# Varying an antibody Fv against a DUF7673 protein

The target was a DUF7673 domain-containing protein from Pseudomonadota.

Target sequence: MNTAALIQLWNVTQIHQGTSGARAAAGVLLGLYNGSRFPFDLTDLRVLDDSNLEAAMEVMRCDASRCQMEVHAWLNRLTGRHDFGQRFEHLAHEWRRKGKCKREYLDPLSPAHITIAAAAPDDAGDAA

Starting Fv, numbered sequentially along each chain: VH: EVQLVQSGAEVKKPGSSVKVSCKASGGSFSTNVFSWVRQAPGQGLEWMGAILPVVDLTNYAQKFQGRVTITADESTSTAYMELSSLRSEDTAVYYCARISDNSPVLPYWGQGTLVTVSS VL: NFMLTQPHSVSESPGKTVTISCTRSSGSIGDFEVQWYQQRPGSAPTTVIYEDKKRPSGVPDRFSGSIDSSSNSASLTISGLKTEDEADYYCQSGGDVIIWAVFGGGTKLTVL

Structure prediction before any mutation:
């Protein structure tokens, strides 16, 4: 998996909520997460800017050629979190897939949205 | 059972580099995160950086950025940490560890490698 | 980024119970796995608690871990203290950063 591309797509869904680009990025990730519950319309790739389209194509290429882990499992591994399965179900719920979500995974998240940094922060504690 | 075995103690001069090895056995190597952590005499544990070998993904603490290089050789199940431009304050025990993992495999520590930097 | 704050030292008598706290400065302590390490003088750290509350094989059940969301802290509790428990103890957790770990400052446990 290209983990930088995966994180870029994830962060787009969390930063730019309500945009067509964030919806398309969410669509790609949800299609990889569970294509049966969350099918993806390939024409939605057209709304991604060049950088996000490149990231989406790279993530899809890596997943298709060799699926080593599911996309939510990669994000858990990269952060030490255990809740990305829930966060993907919340992503699906937010993007109009409400009736296809696992109901037990829809308890409120805190925080509701997170982004993943690519570099370790300064030693300045909370000020980062 | 995962076991992490590190290379032996080293004595270095200021301005030189050191490369410490960490050989993993008894478990999966490529899909686990391996961290490097150091401990100066009488001090606490300090995270230096980590690698995920299967994708050659690295991250470094900002304090060591530009001086530390972490690599892995999947064929030998061995992680490496190289620290350049050594100073006397780099005198420490250097540990490799599996400390960031959502696998059922328990976190493990290497035995440590003493690096002494003296003129 | 965040810090994990531990008391510098704690002491207690054999047979008693001690609790070592680990307070997270930002983000929720409950969102990330917390590990606890024991380090005896001259030795490498060993894991006594992983995934908040789990004990590795060979660690006595008198070692327990807990999470307190109201104080945003984790705790290591050692009951039935033995002189062999005299060591430094470190907590460790992660954040929303790729393959990153943060250690507490460590706590020296003295068994009097």
């Amino acid at each position: 998996m290209n983990t930088a591309a995966l994180i870029q797509l994830w962060n787009v869904t969390q930063i730019h909520q309500g945009t067509s680009g964030a919806r398309a990025a969410a669509g790609v990730l949800l299609g990889l997460y569970n294509g049966s519950r969350f099918p993806f319309d390939l024409t939605d790739l057209r709304v991604l800017d060049d950088s996000n389209l490149e990231a989406a194509m790279e993530v899809m290429r890596c997943d298709a050629s060799r699926c080593q882990m599911e996309v939510h499992a990669w994000l858990n591994r990269l952060t030490g979190r255990h809740d990305f399965g829930q966060r993907f179900e919340h992503l699906a719920h937010e993007w109009r897939r409400k009736g296809k979500c696992k109901r037990e995974y829809l308890d409120p998240l805190s925080p509701a949205h997170i982004t993943i940094a690519a570099a370790a922060p300064d030693d300045a504690g909370d000020a980062a | 059972e995962v076991q992490l075995v590190q290379s032996g103690a080293e004595v270095k001069k200021p301005g030189s580099s050191v490369k410490v090895s960490c050989k993993a056995s008894g478990g999966s190597f490529s899909t686990n995160v391996f961290s490097w952590v150091r401990q100066a005499p009488g001090q606490g544990l300090e995270w230096m950086g980590a690698i995920l070998p299967v994708v050659d993904l690295t991250n470094y603490a900002q304090k060591f950025q530009g001086r530390v290089t972490i690599t892995a050789d999947e064929s030998t199940s061995t992680a490496y940490m190289e620290l350049s431009s050594l100073r006397s304050e780099d005198t420490a025990v250097y540990y490799c560890a599996r400390i960031s993992d959502n696998s059922p495999v328990l976190p493990y520590w290497g035995q440590g490698t003493l690096v002494t930097v003296s003129s | 980024n965040f810090m994990l704050t531990q008391p510098h030292s704690v002491s207690e008598s054999p047979g008693k119970t001690v609790t070592i706290s680990c307070t997270r400065s930002s983000g929720s302590i409950g969102d990330f796995e917390v590990q606890w390490y024991q380090q005896r003088p001259g030795s490498a750290p060993t894991t006594v608690i992983y995934e908040d509350k789990k004990r590795p094989s060979g660690v006595p059940d008198r070692f327990s871990g807990s999470i307190d969301s109201s104080s945003n802290s984790a705790s290591l509790t050692i009951s039935g203290l033995k002189t062999e428990d005299e060591a430094d103890y470190y907590c460790q957790s992660g954040g929303d950063v790729i393959i990153w770990a943060v250690f507490g400052g460590g706590t020296k446990l003295t068994v009097l």

All structures and binding effects were computed rather than measured, so they may be mistaken.

## Step 1. Heavy-chain Leu52 and Asp101

The heavy chain received threonine in place of Leu52, which grazed target Trp74 and Leu78 from CDR-H2, and serine in place of Asp101, a CDR-H3 residue without steady target contact. The predicted outcome for binding was a large decline.

The variant could not be placed reliably on the target, and neither substitution could be blamed alone. The starting design remained the incumbent, the best so far.

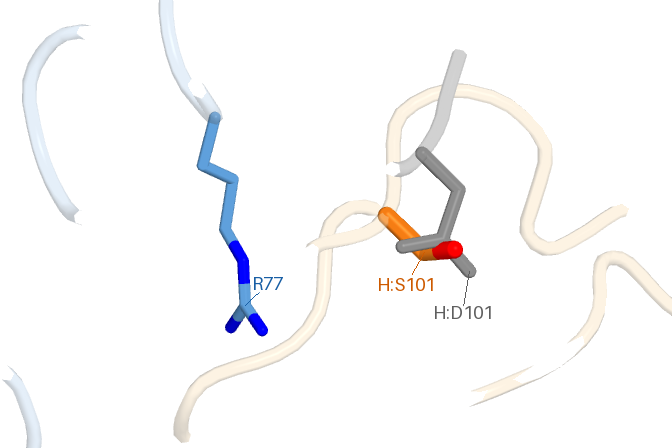
Serine (orange) in place of heavy-chain Asp101 (gray), with target Arg77 (blue). These views use one predicted model apiece and draw its polar contacts as dashes; a bond that most other predictions lack is treated as absent in the text.

## Step 2. Light-chain Glu33 and Ile98

The light chain received aspartate in place of Glu33 and valine in place of Ile98. Glu33, in CDR-L1, had brushed target Gly80 and His82; Ile98, in CDR-L3, had rested against target Ile7 and Ala118 and shared a backbone hydrogen bond with Ala117. The variant's modelled grip tightened, and it became the incumbent.

Light-chain Asp33 hydrogen-bonded to target His82, while Val98 kept its predecessor's contacts except target Ile7. The shorter acid may have suited the histidine better, although the two substitutions were not separated.

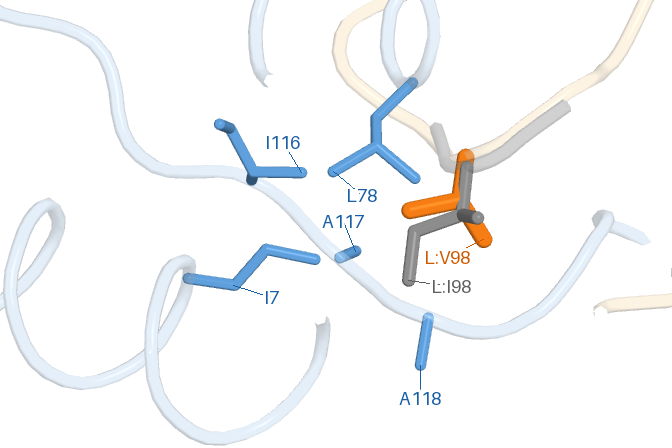
Valine in place of light-chain Ile98, with target Ile7, Ala117 and Ala118.

## Step 3. Light-chain Glu51

Light-chain Glu51, in CDR-L2, lightly touched target His82. Putting valine in its place was expected to make binding weaker.

Valine made no lasting target contact, suggesting that a longer, polar side chain better suited the histidine's surroundings.

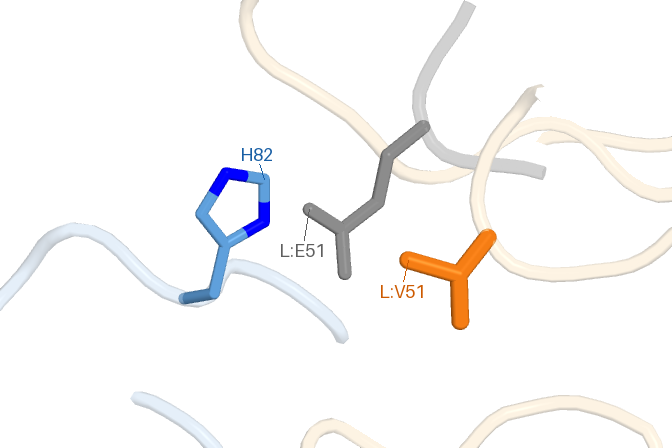
Valine in place of light-chain Glu51, with target His82.

## Step 4. Light-chain Val97

Proline was introduced in place of light-chain Val97, which lay against target Ala119. The computed result was a steep decline in binding.

Proline kept that contact, but the pose shifted, and light-chain Asp96 lost its bonds to target Arg81 and Ala117. The rigid ring probably distorted CDR-L3.

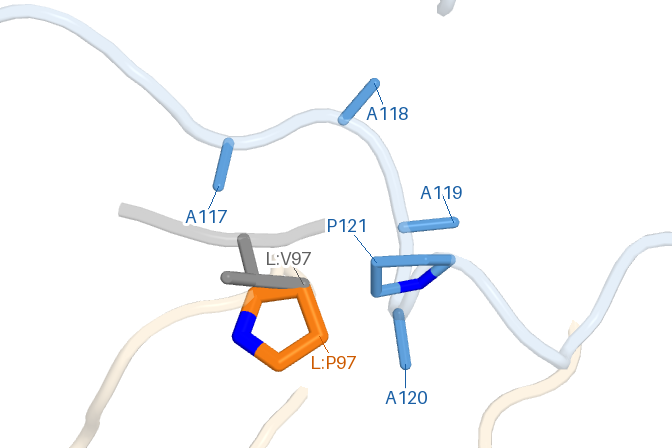
Proline in place of light-chain Val97, with target Ala117 through Pro121.

## Step 5. Light-chain Ile99

Leucine went in place of light-chain Ile99, whose backbone hydrogen-bonded to that of target Leu78. The predicted grip tightened, and leucine was carried forward.

The backbone bond persisted, while light-chain Asp31 gained a hydrogen bond to target Ser110 and packing against Ser110 and Pro111. Moving the side-chain branch away from the backbone may have let the light-chain loops settle more favorably.

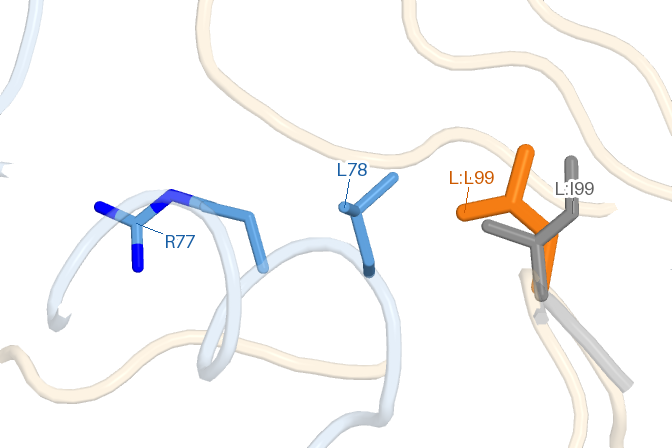
Leucine in place of light-chain Ile99, with target Arg77 and Leu78.

## Step 6. Light-chain Trp100

Light-chain Trp100, in CDR-L3, had no stable contact with the target. Serine in its place was predicted to make binding much weaker.

Serine found no partner either. The pose moved, separating light-chain Asp31 from target Ser110 and breaking the salt bridge between light-chain Asp96 and target Arg81. The large ring had perhaps braced the binding loops.

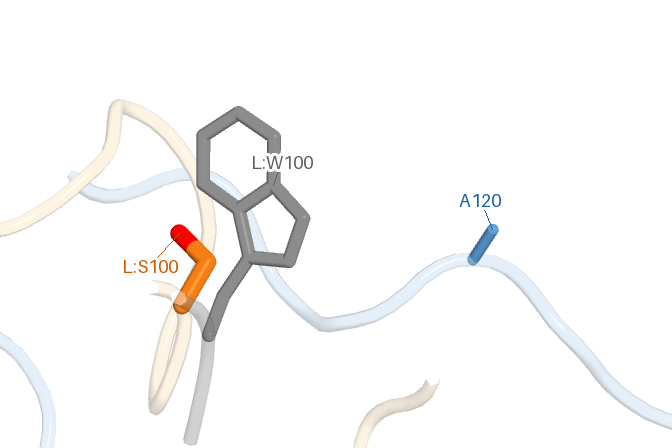
Serine in place of light-chain Trp100, with target Ala120.

## Step 7. Light-chain Val97

The binder received glutamate in place of light-chain Val97, the neighbor of target Ala119. The modelled outcome was a decline in binding.

Glutamate still met the alanine, but light-chain Asp96 lost its links to target Arg81 and Ile114. A charged side chain may have been poorly suited to this alanine-rich stretch.

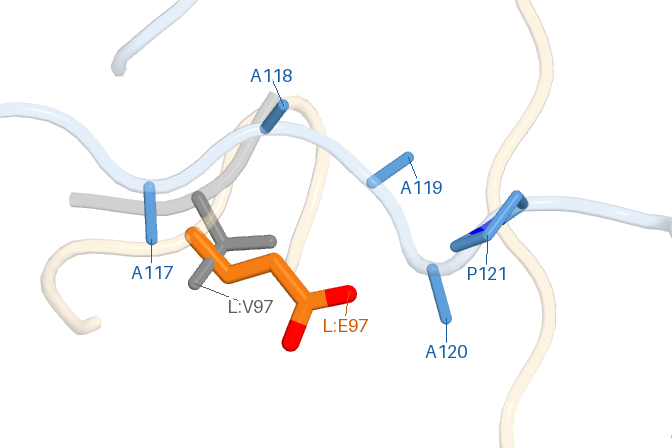
Glutamate in place of light-chain Val97, with target Ala117 through Pro121.

## Step 8. Heavy-chain Val33

Methionine was tried in place of heavy-chain Val33, a CDR-H1 residue just reaching target Arg77. The computed grip loosened greatly.

Methionine held no steady target contact. Heavy-chain Leu52 came off target Trp74, and light-chain Asp31 lost hydrogen bonds to target Arg81 and Ser110. The longer side chain possibly crowded neighboring loops.

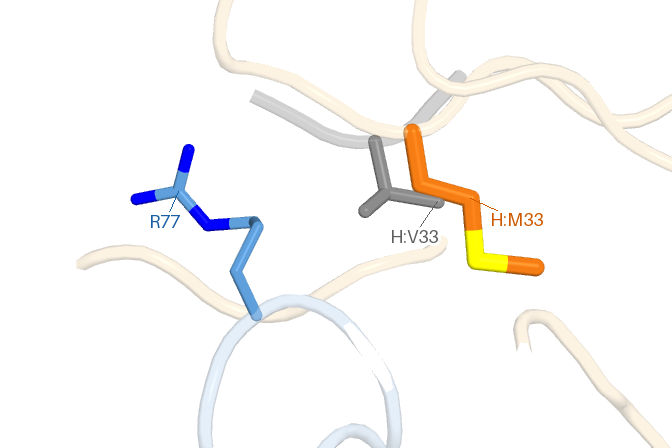
Methionine in place of heavy-chain Val33, with target Arg77.

## Step 9. Light-chain Phe32

Light-chain Phe32, in CDR-L1, leaned against target Arg81. Tyrosine in its place was expected to leave binding about the same, so the incumbent stood.

The ring kept its contact, and the added hydroxyl apparently mattered little. New contacts elsewhere, with target Ala120 and Pro121, brought no clear benefit.

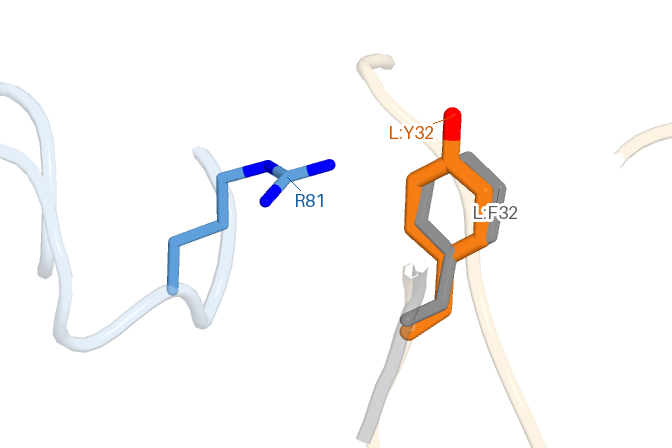
Tyrosine in place of light-chain Phe32, with target Arg81.

## Step 10. Light-chain Trp100

Leucine was introduced in place of light-chain Trp100, which lacked a steady target partner. The predicted effect on binding was a decline.

Leucine also lacked one, and light-chain Asp31 let go of target Ser110 while trading its backbone bond to Arg81 for a salt bridge. Leucine's hydrophobic bulk plausibly replaced more of tryptophan's support than serine had.

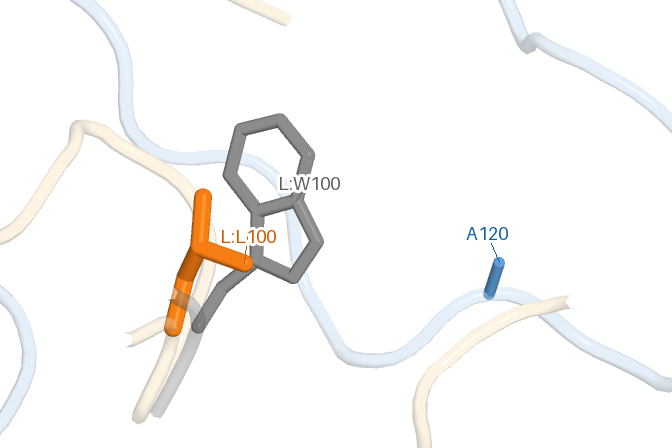
Leucine in place of light-chain Trp100, with target Ala120.

## Step 11. Light-chain Asp31

Threonine went in place of light-chain Asp31, which hydrogen-bonded to target Ser110, lay against Ser110 and Pro111, and made a backbone hydrogen bond with Arg81. The variant's modelled grip loosened.

Only the backbone bond survived. Branched, neutral threonine apparently could not reproduce the carboxylate's fit beside the serine.

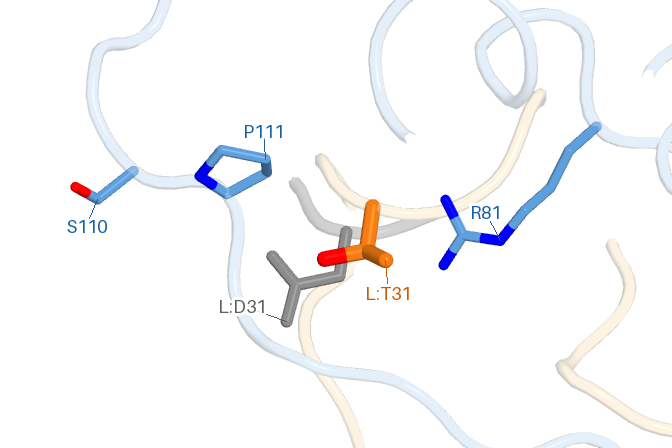
Threonine in place of light-chain Asp31, with target Arg81, Ser110 and Pro111.

## Step 12. Light-chain Asp33 and Leu99

The light chain received asparagine in place of Asp33, which hydrogen-bonded to target His82, and methionine in place of Leu99, which paired backbones with target Leu78. Adding both was predicted to make binding far weaker.

Both bonds remained, and Asn33 added a backbone bond to target Gly80. However, the pose shifted, and heavy-chain Thr31 and Val55 lost their packing against target Met69 and Trp74, respectively. Those losses may have outweighed the gains, but the responsible substitution was not isolated.

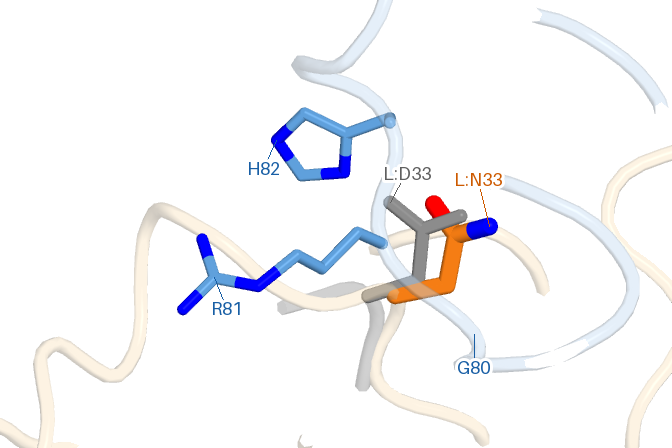
Asparagine in place of light-chain Asp33, with target Gly80, Arg81 and His82 and the old binder overlaid on the new pose.

## Step 13. Light-chain Asp96

Proline was introduced in place of light-chain Asp96, which formed a salt bridge with target Arg81, touched Ile114 and paired backbones with Ala117. The computed outcome for binding was a decline.

Proline retained only the backbone bond, the pose moved, and light-chain Asp31 lost target Ser110 and Pro111. Removing the arginine's polar partner and stiffening CDR-L3 could both have contributed.

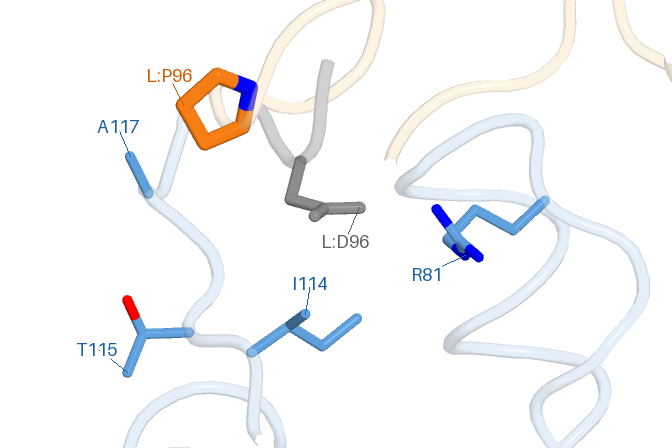
Proline in place of light-chain Asp96, with target Arg81, Ile114 and Ala117.

## Step 14. Light-chain Asp96

Asparagine was tried in place of light-chain Asp96, the partner of target Arg81, Ile114 and Ala117. The predicted grip tightened, and this variant became the incumbent.

A hydrogen bond replaced the salt bridge, and the position's other contacts held. Light-chain Phe32 left target Arg81, but heavy-chain Ile99 settled against target Arg77, and heavy-chain Pro104 against target Gly80 and His82. The neutral amide seemingly satisfied the arginine while letting CDR-H3 approach.

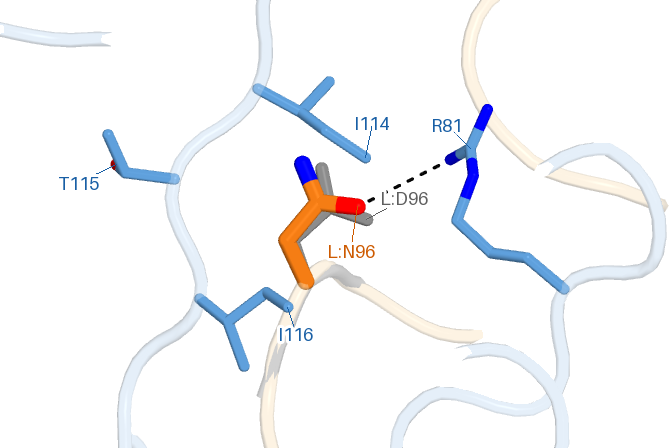
Asparagine in place of light-chain Asp96, with target Arg81 and Ile114 through Ile116.

## Step 15. Light-chain Asp33

Light-chain Asp33 hydrogen-bonded to target His82. Putting threonine in its place was expected to weaken binding sharply.

Threonine only skimmed target Gly80 and His82, and the packing by heavy-chain Ile99 and Pro104 disappeared. The aspartate's bond had probably helped seat both chains on this part of the target.

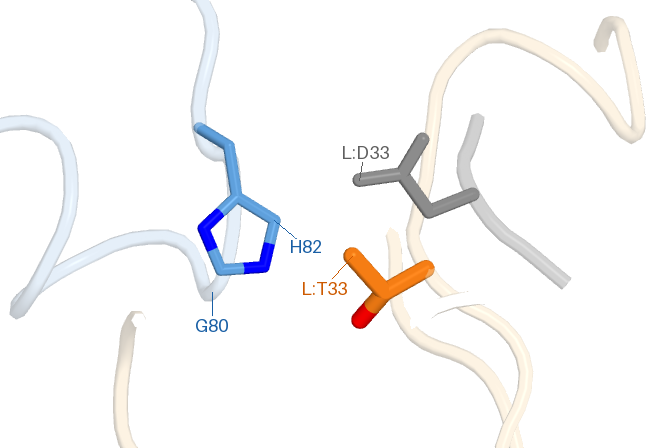
Threonine in place of light-chain Asp33, with target Gly80 and His82.

## Step 16. Light-chain Glu51

The binder received threonine in place of light-chain Glu51, which by now pressed against target His82 and hydrogen-bonded to it. The modelled result was a decline in binding.

Threonine scarcely reached the histidine, and some heavy-chain packing against target Trp74, Arg77 and Gly80 was lost. Like valine, it was probably too short, and it lacked the carboxylate.

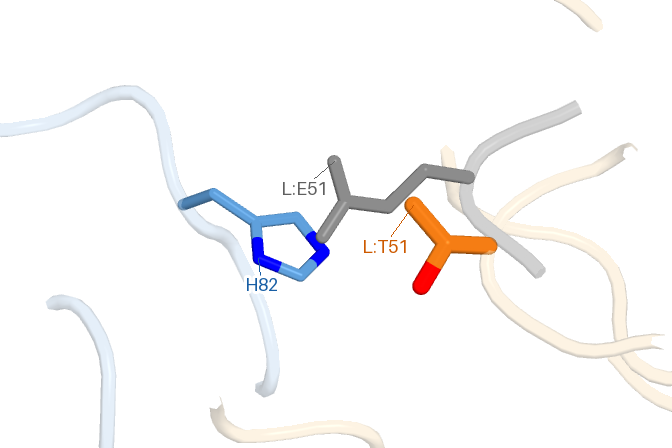
Threonine in place of light-chain Glu51, with target His82.

## What the target favored

The best design came from step 14, carried light-chain Asp33, Asn96, Val98 and Leu99, and was predicted to bind far better than the start.

Final sequence: VH: EVQLVQSGAEVKKPGSSVKVSCKASGGSFSTNVFSWVRQAPGQGLEWMGAILPVVDLTNYAQKFQGRVTITADESTSTAYMELSSLRSEDTAVYYCARISDNSPVLPYWGQGTLVTVSS VL: NFMLTQPHSVSESPGKTVTISCTRSSGSIGDFDVQWYQQRPGSAPTTVIYEDKKRPSGVPDRFSGSIDSSSNSASLTISGLKTEDEADYYCQSGGNVVLWAVFGGGTKLTVL

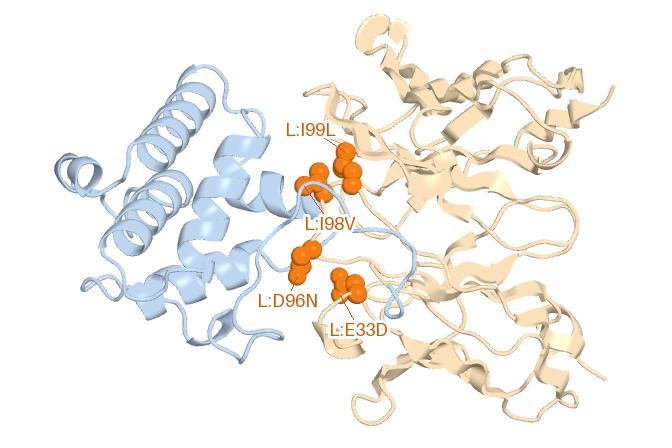
The final complex, with the target pale blue, the binder pale orange and side chains differing from the start as orange spheres.

The predictions favored polar light-chain partners for the target's loops: Asp33 and Glu51 for target His82, Asp31 for target Ser110, and neutral Asn96 for target Arg81. In CDR-L3 they favored aliphatic residues, with Val97 against target Ala119 and Ala120, and Val98 and Leu99 pairing backbones with target Ala117 and Leu78. Light-chain position 100 did best with bulky tryptophan, which finally touched target Ala120, while position 32 accepted phenylalanine or tyrosine.

The heavy chain supplied mainly nonpolar packing: Leu52, Val54 and Val55 against target Trp74, Ile99 against target Arg77, and Pro104 and Val105 around target Gly80.

The predictions disfavored proline at light-chain 96 or 97, glutamate at 97, smaller residues at 100, short branched replacements for the acids at 31, 33 and 51, and methionine at heavy-chain 33. Having little direct contact with the target did not make a residue safe to replace.